Student: The target is a TetR-family regulatory protein from Erwiniaceae: MKIPDQPAATEKPKGRPRSFDRDKALLKALDLFWRKGFEPASVAELCAAMEINPPSLYSAFGNKAKLFLEAVNYYETKYWKATWLRLDETQDIGEAIEGFFSEAADILLSPSAPCGCMVVLAAINVSAESTDVVRAVSVLRQEGKDLFEKRLVRAVQEKQLPADTNTVALATVLNTLLEGMSIEAKDGATLQSLKLIGQHATRLLHPLTIRN

The starting binder is an antibody Fv: VH: QVQLTESGPGLVAPSQSLSITCTVSGFFFIFTEFHWVRQPPGKGLEWLVVIEDDDTKYYNSALKSRLSISKDNSKSQVFLKMNSLQTDDTAMYYCARSISYLYWGQGTTLTVSS VL: DIELTQSPATLSVTPGDSVSLSCRASQSVDFELHWYQQKSHESPRLLIKYTSVLQSGIPSRFSGSGSGTDFTLSINSVETEDFGMYFCQQGVSKPQTFGGGTKLEIK

The predicted pose of the binder on its target:
Amino acid sequence: MKIPDQPAATEKPKGRPRSFDRDKALLKALDLFWRKGFEPASVAELCAAMEINPPSLYSAFGNKAKLFLEAVNYYETKYWKATWLRLDETQDIGEAIEGFFSEAADILLSPSAPCGCMVVLAAINVSAESTDVVRAVSVLRQEGKDLFEKRLVRAVQEKQLPADTNTVALATVLNTLLEGMSIEAKDGATLQSLKLIGQHATRLLHPLTIRN
Amino acid sequence: QVQLTESGPGLVAPSQSLSITCTVSGFFFIFTEFHWVRQPPGKGLEWLVVIEDDDTKYYNSALKSRLSISKDNSKSQVFLKMNSLQTDDTAMYYCARSISYLYWGQGTTLTVSS
Amino acid sequence: DIELTQSPATLSVTPGDSVSLSCRASQSVDFELHWYQQKSHESPRLLIKYTSVLQSGIPSRFSGSGSGTDFTLSINSVETEDFGMYFCQQGVSKPQTFGGGTKLEIK
Repeated sequence: MKIPDQPAATEKPKGRPRSFDRDKALLKALDLFWRKGFEPASVAELCAAMEINPPSLYSAFGNKAKLFLEAVNYYETKYWKATWLRLDETQDIGEAIEGFFSEAADILLSPSAPCGCMVVLAAINVSAESTDVVRAVSVLRQEGKDLFEKRLVRAVQEKQLPADTNTVALATVLNTLLEGMSIEAKDGATLQSLKLIGQHATRLLHPLTIRN
Repeated sequence: QVQLTESGPGLVAPSQSLSITCTVSGFFFIFTEFHWVRQPPGKGLEWLVVIEDDDTKYYNSALKSRLSISKDNSKSQVFLKMNSLQTDDTAMYYCARSISYLYWGQGTTLTVSS
Repeated sequence: DIELTQSPATLSVTPGDSVSLSCRASQSVDFELHWYQQKSHESPRLLIKYTSVLQSGIPSRFSGSGSGTDFTLSINSVETEDFGMYFCQQGVSKPQTFGGGTKLEIK
């Protein structure tokens, strides 16, 4: 992605009660959290990146944890919402699952963003003392599983999957694959290799029977 | 997992306005909706209003002229306002979070009495 | 608006009995029909989501079935802790609506 060259404005804010560009500040916070993680990103570093002072951060966003969670919401909306919608809207379950993981590969290796999923990478080792972040990330991961589960239950109802399909277990497997693709992307996986995961993910839709 | 806590005035005189705050622990997910639902004493559940993740709002048509909903992402709060209260607005008021099914708050009692 | 009609309004049973509660929708809600238990002075608790998926922590004696417009909550061998109100809710369209409830009470 190419950013137009612009002369920098003066870097001396005067502490006046003027609005800052909240969306621009949020994007700066998002980038720092994505690169460094939640715990290592200090409030001082966040304020520097966002070009605001700590009172403005607390007034506009509440605290570091709430800032992070708002950045996560922005990230999910910008990068993932359309892909989750297509999972729901695609009639054929095989196409829905393959399409989802193919798009996930494109998102995780987007040239306009750091590799990997911001949520997976930024929150993997959040300390237990950051209870609000730990709880929120757990909820987000469960909601990803719920979106897969909802789609799979529909496929069972439409007779595209067997009536005895364990939709909870299968949703968990699909969500695990999605989270693992983030680590693969970080480790330098090619776009082609990530898209093969999508092709193989559709094979998980065959009846899971234990013969013996 | 998600915790929702309602806080409101408890007792309000007729013709006054209600303002209730729902404080949400956790994160606003991209399809998450916040609902207000009330339950008069000994009666069933009455849906009031929803705000979607993109701020789209839907209202109970019978109550639409008296209701408003808003949220403040920085405070993780959802707000219900209801004008022109009457005694039959006495109920338990619940905040709920939804992707399709509801996670319910504890509720807060409103009594409308002179 | 989608109306949900629950029947019966009251169901009196002895612990150990098996029961079925009905929820009928005025138009299709596909599979997005959810069931809640509400005990006196408590908020509703999710039992079953998406017609038939048991919520984590809910005993396996609860089950759900149905599709489209006709849905059933079944309780196999009712226990004393199961008495209370049961509501269905549809998640397909706004307003998201509730059934009038079924009271499960001891005989």

Where do they meet?

Tutor: On target helices. Numbering runs sequentially along each chain; H: and L: mark the antibody's heavy and light chains, and unprefixed residues are the target's. CDR-H1 covers hydrophobic Leu69, Ala136 and Leu140 and reaches acidic Glu76 and Glu143. The light chain meets the stretch from Asp146 to Gln157. All structures and binding effects here are computed from models, not measured.

Student: H:Ile30 packs against Glu76, Thr77 and Lys81, H:Arg97 pairs with Glu143, and framework L:Lys49 with Asp146 and Glu149. True or false: H:Ile30Met + H:Arg97Phe + L:Lys49Thr is predicted to favor binding.

Tutor: False; it strongly disfavors it. No reliable pose emerges. Removing two positive charges facing acidic residues may be responsible. The start remains our working design.

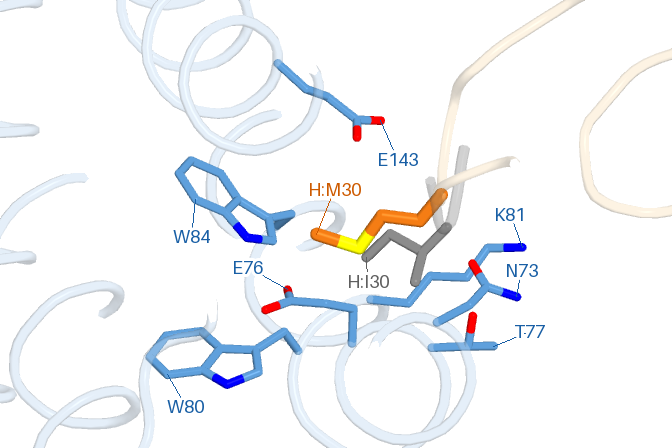
H:Ile30Met near Glu76, Thr77 and Lys81, with the old side chain gray, the new orange and target residues blue. Throughout, dashed lines are the polar contacts of just the one model drawn; the text counts only contacts that most of the models share.

Student: H:Phe29 lies against Leu140 and Glu143. What is the predicted consequence of H:Phe29Ser + H:Arg97Ser?

Tutor: None. H:Ser97 loses the salt bridge, but H:Ser29 hydrogen-bonds to Glu143 and neighboring loop residues gain packing, perhaps compensating. Neither mutation is kept.

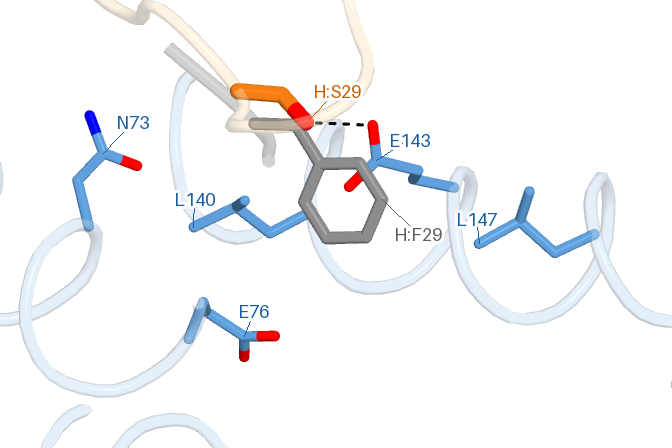
H:Phe29Ser near Leu140 and Glu143.

Student: H:Phe31 touches Lys81, Trp84, Leu85 and Leu147. Is H:Phe29Ser + H:Phe31Arg expected to bind more strongly or more weakly?

Tutor: More strongly. H:Arg31 forms salt bridges with Glu76 and Glu143 and packs against Leu147, H:Ser29 again bonds to Glu143, and H:Ile30's backbone bonds to Asn73. A positive charge and a hydroxyl probably suit this acidic patch better than two phenyl rings. This becomes the working design.

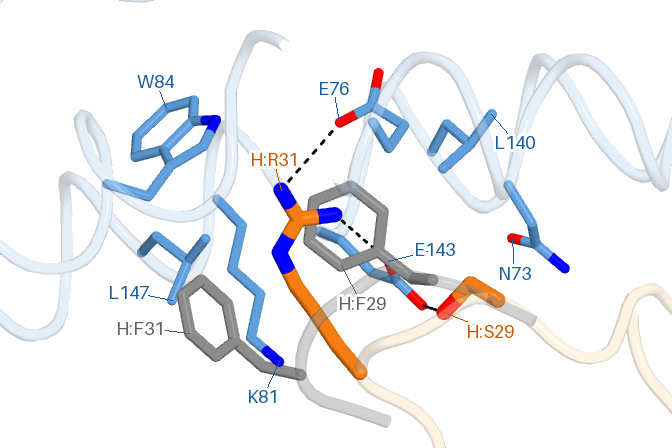
H:Phe29Ser and H:Phe31Arg among Glu76, Glu143 and Leu147.

Student: Besides H:Arg31's bridges, H:Thr32 grazes Glu143, and L:Phe31 in CDR-L1 covers Lys150, Val153, Arg154 and Gln157. Is predicted binding lower or higher after H:Arg31Thr + H:Thr32Val + L:Phe31Gln?

Tutor: Lower. The pose moves, and although H:Val32 packs against Glu143, H:Thr31 has no lasting contact and L:Gln31 only brushes Val153 and Gln157. Losing both charge pairing and aromatic coverage likely costs too much.

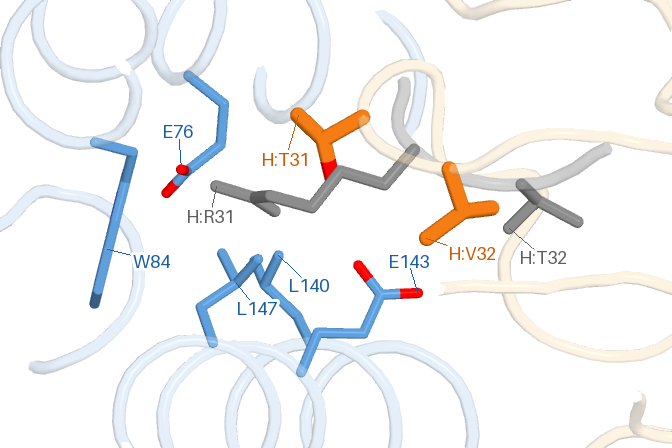
H:Arg31Thr and H:Thr32Val near Glu76 and Glu143.

Student: H:Phe28 bonds to Asn73 through its backbone, and L:Tyr50 in CDR-L2 rests on Lys150 and Val153. Does H:Phe28Trp + L:Tyr50Gln do anything to predicted binding?

Tutor: Not really, so the working design stands. In a shifted pose, H:Trp28 keeps that bond, which needs no particular side chain. L:Gln50 still touches Lys150 and adds a backbone hydrogen bond with Gln157, possibly offsetting the missing ring.

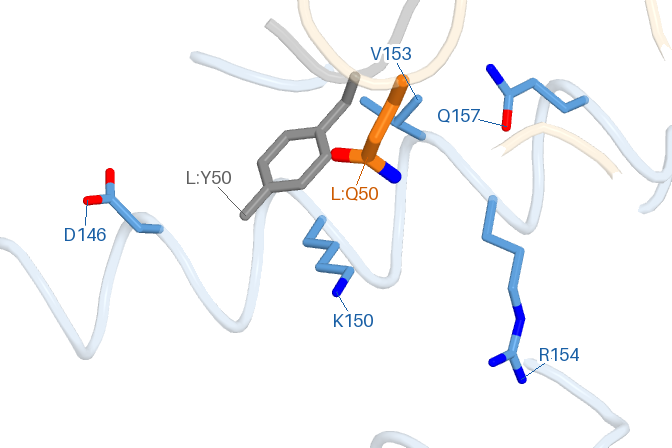
L:Tyr50Gln near Lys150, Val153 and Gln157.

Student: H:Ile30 now contacts Asn73, Glu76 and Lys81. What does H:Ile30Val + L:Phe31Met + L:Tyr50His, which also replaces both light-chain rings on Lys150, do to the modelled complex?

Tutor: Weakens it. L:His50 keeps tyrosine's partners, but H:Val30 reaches only Asn73, and L:Met31 only Val153 and Gln157. The pose shifts and L:Glu32 loses its salt bridge to Lys150. Smaller side chains seem to cover the site less well.

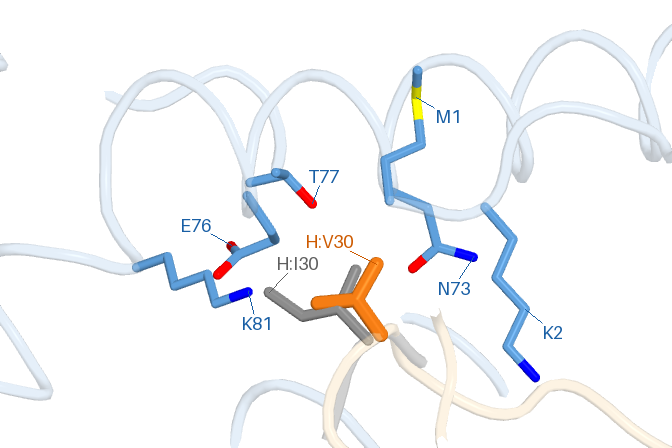
H:Ile30Val near Asn73, Glu76 and Lys81.

Student: H:Ile30Leu + H:Arg31Tyr changes both residues touching Glu76. True or false: the models would favor it over the working design.

Tutor: False; they predict weaker binding. H:Leu30 packs against Glu76 and Thr77 but leaves Asn73. H:Tyr31 hydrogen-bonds to Glu76 and touches Trp84 and Leu147, yet a neutral ring probably cannot replace arginine's salt bridges. Bonds to Asp146 disappear too.

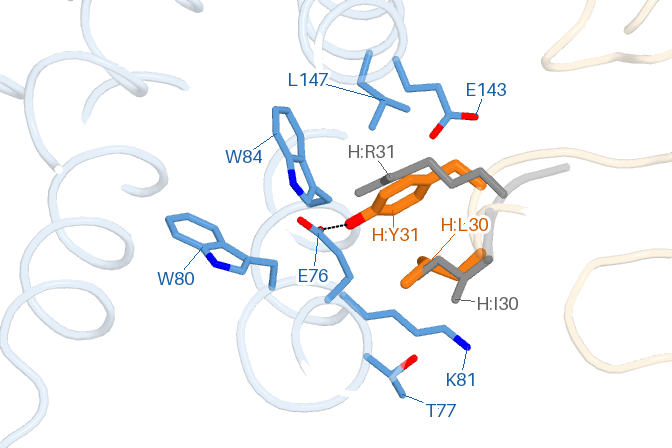
H:Ile30Leu and H:Arg31Tyr near Glu76, Trp84 and Glu143.

Student: H:Phe28 and H:Ile30 bond to Asn73, and H:Ser29 to Glu143. A verdict on the computed effect of H:Phe28Trp + H:Ser29Tyr + H:Ile30Leu?

Tutor: Decline, and a large one. The pose changes and those hydrogen bonds vanish. H:Trp28 touches Leu69 and H:Leu30 touches Asn73, but H:Tyr29 finds no steady partner and H:Phe27 loses much of its packing. The added bulk may unseat the loop.

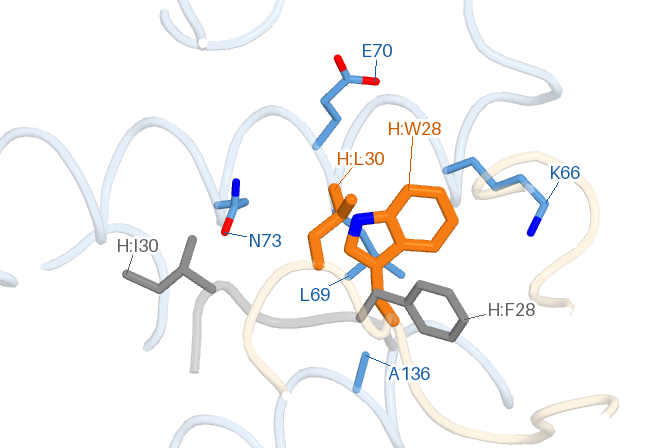
H:Phe28Trp and H:Ile30Leu near Leu69 and Asn73, with the old binder laid onto the new pose.

Student: H:Ile99 in CDR-H3 leans on Glu143, and H:Ile30 still holds Asn73, Glu76 and Lys81. Is H:Ile30Pro + H:Ile99Val a stronger or weaker predicted binder?

Tutor: Neither; it is about equivalent and isn't kept. H:Val99 still meets Glu143, while H:Pro30 touches only Glu76. The contacts don't explain why that loss is tolerated.

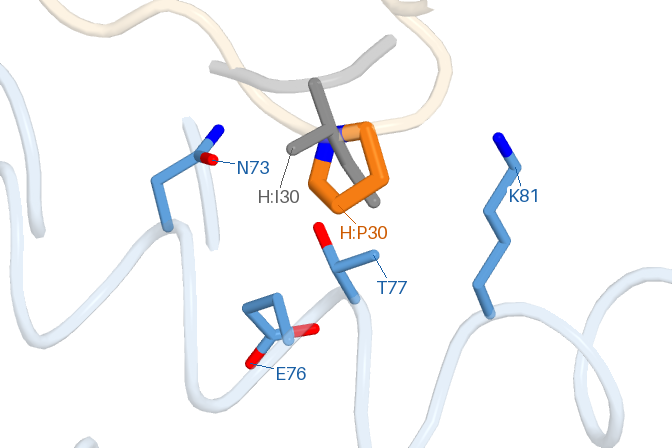
H:Ile30Pro near Asn73 and Glu76.

Student: H:Ile99Tyr + L:Tyr50Thr alters the packing on Glu143 and on Lys150 and Val153. Is expected binding lower or higher?

Tutor: Much lower, with no trustworthy pose to inspect. Tyrosine might crowd Glu143, or threonine might be too short to cover Lys150.

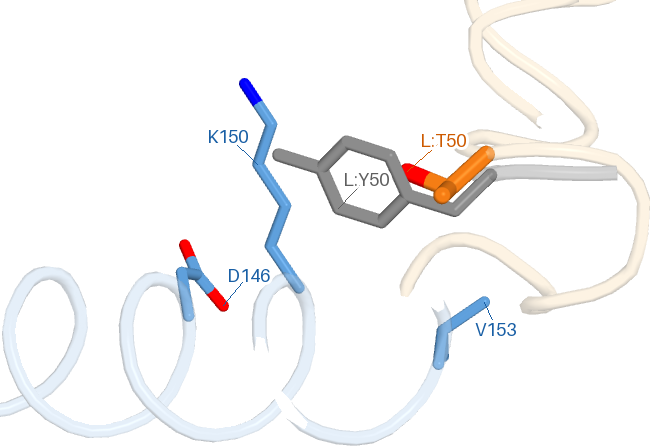
L:Tyr50Thr near Lys150 and Val153.

Student: H:Phe27 sits among Leu69, Asn73, Ala136 and Leu140, and H:Tyr101 hydrogen-bonds to Asp146. Does H:Phe27Met + H:Ile30Leu + H:Tyr101Lys affect predicted binding at all?

Tutor: Yes, it weakens it greatly. The binder shifts, H:Leu30 keeps only its backbone bond to Asn73, and neither H:Met27 nor H:Lys101 holds a contact. The ring may be what anchors the loop in that hydrophobic patch.

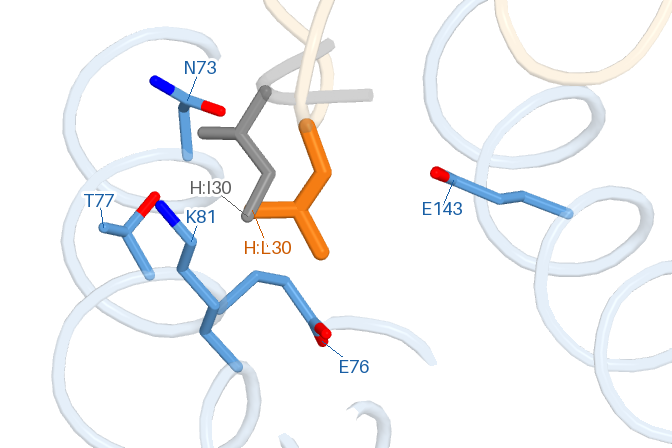
H:Ile30Leu near Asn73, Glu76 and Lys81.

Student: H:Ser29 and, faintly, H:Thr32 touch Glu143, while L:Tyr50 is on Lys150 and Val153. What is H:Ser29Asp + H:Thr32Ile + L:Tyr50Phe predicted to do to the complex?

Tutor: Weaken it sharply. The models settle on no convincing pose. Repulsion between aspartate and Glu143 is plausible, though the other mutations could contribute.

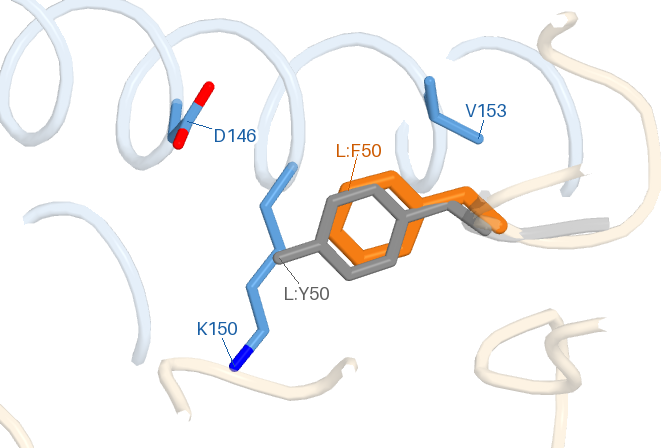
L:Tyr50Phe near Asp146, Lys150 and Val153.

Student: H:Phe27Leu + H:Ser29Thr + L:Tyr50Phe changes the ring by Leu69, the hydroxyl on Glu143 and the ring on Lys150. True or false: it favors binding in the models.

Tutor: False; it disfavors it. H:Thr29 keeps the Glu143 bond and adds Leu140, but H:Leu27 touches only Leu69, and L:Phe50 only Lys150. As with methionine, position 27 seems underfilled.

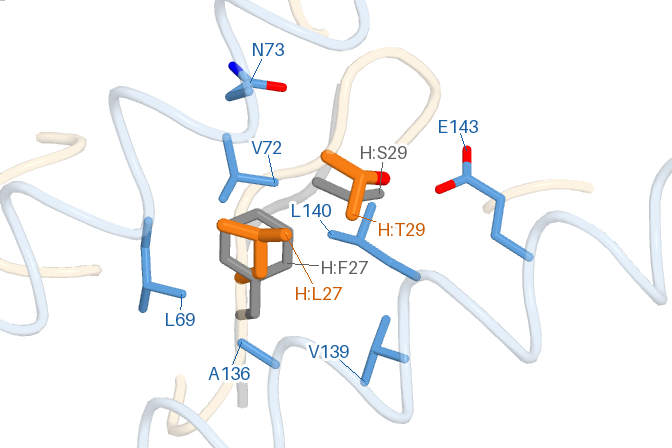
H:Phe27Leu and H:Ser29Thr near Leu69, Leu140 and Glu143.

Student: H:Glu33 and L:Lys94 have no stable target contacts, and L:Thr51 just grazes Gln157. What is predicted for H:Glu33Leu + L:Thr51Ile + L:Lys94Tyr?

Tutor: Improvement, and all are kept. The new residues touch no more than the old ones. H:Ser100 gains packing on Lys150, while a few contacts fade, including H:Arg31's with Leu147. The contacts don't explain the gain; an indirect effect on loop shape is possible.

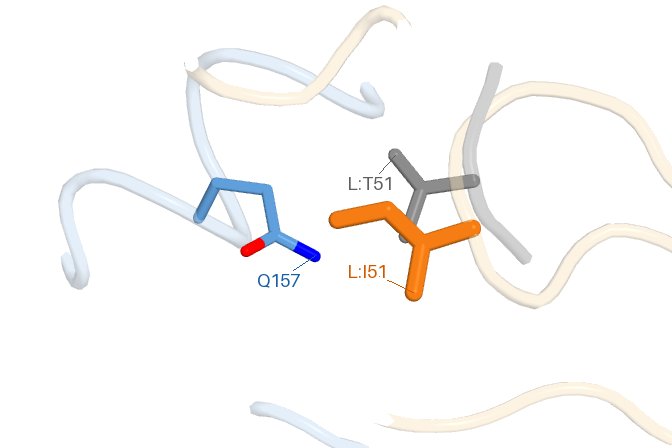
L:Thr51Ile beside Gln157.

Student: Which design is best overall?

Tutor: That one, carrying H:Phe29Ser + H:Phe31Arg + H:Glu33Leu + L:Thr51Ile + L:Lys94Tyr. Its interface is confidently modelled, and it is predicted to bind better than the start: VH: QVQLTESGPGLVAPSQSLSITCTVSGFFSIRTLFHWVRQPPGKGLEWLVVIEDDDTKYYNSALKSRLSISKDNSKSQVFLKMNSLQTDDTAMYYCARSISYLYWGQGTTLTVSS VL: DIELTQSPATLSVTPGDSVSLSCRASQSVDFELHWYQQKSHESPRLLIKYISVLQSGIPSRFSGSGSGTDFTLSINSVETEDFGMYFCQQGVSYPQTFGGGTKLEIK

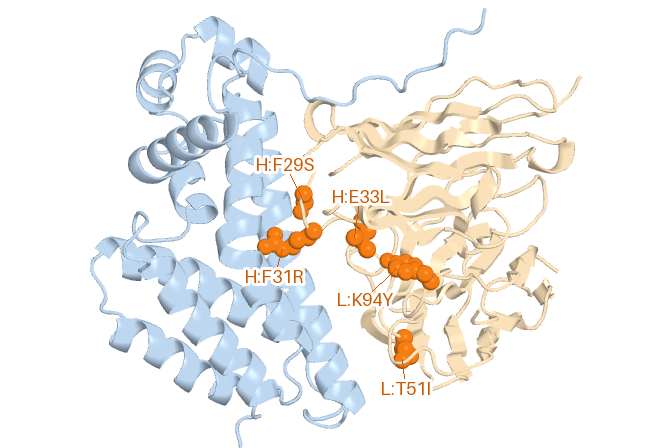
The whole final complex, target pale blue and binder pale orange, with side chains that differ from the start as orange spheres.

Student: So what does this target want?

Tutor: The predictions favor an aromatic ring at H:27 against Leu69, Ala136 and Leu140, a small hydroxyl at H:29 for Glu143, and arginine at H:31 bridging Glu76 and Glu143. Compact side chains fit at H:30 and H:99. On the light chain, they favor L:Phe31 and L:Tyr50 over Lys150 and Val153, though L:Gln50 was tolerated. Charges are matched by L:Glu32 with Lys150, L:Lys49 with Glu149, and H:Asp53 with Lys81.

They disfavor bulk or negative charge at H:29, a large ring at H:99, leucine at H:30, and giving up H:Arg31 or the phenylalanines at H:27 and L:31. Since every variant combines mutations, these single-position preferences remain inferences.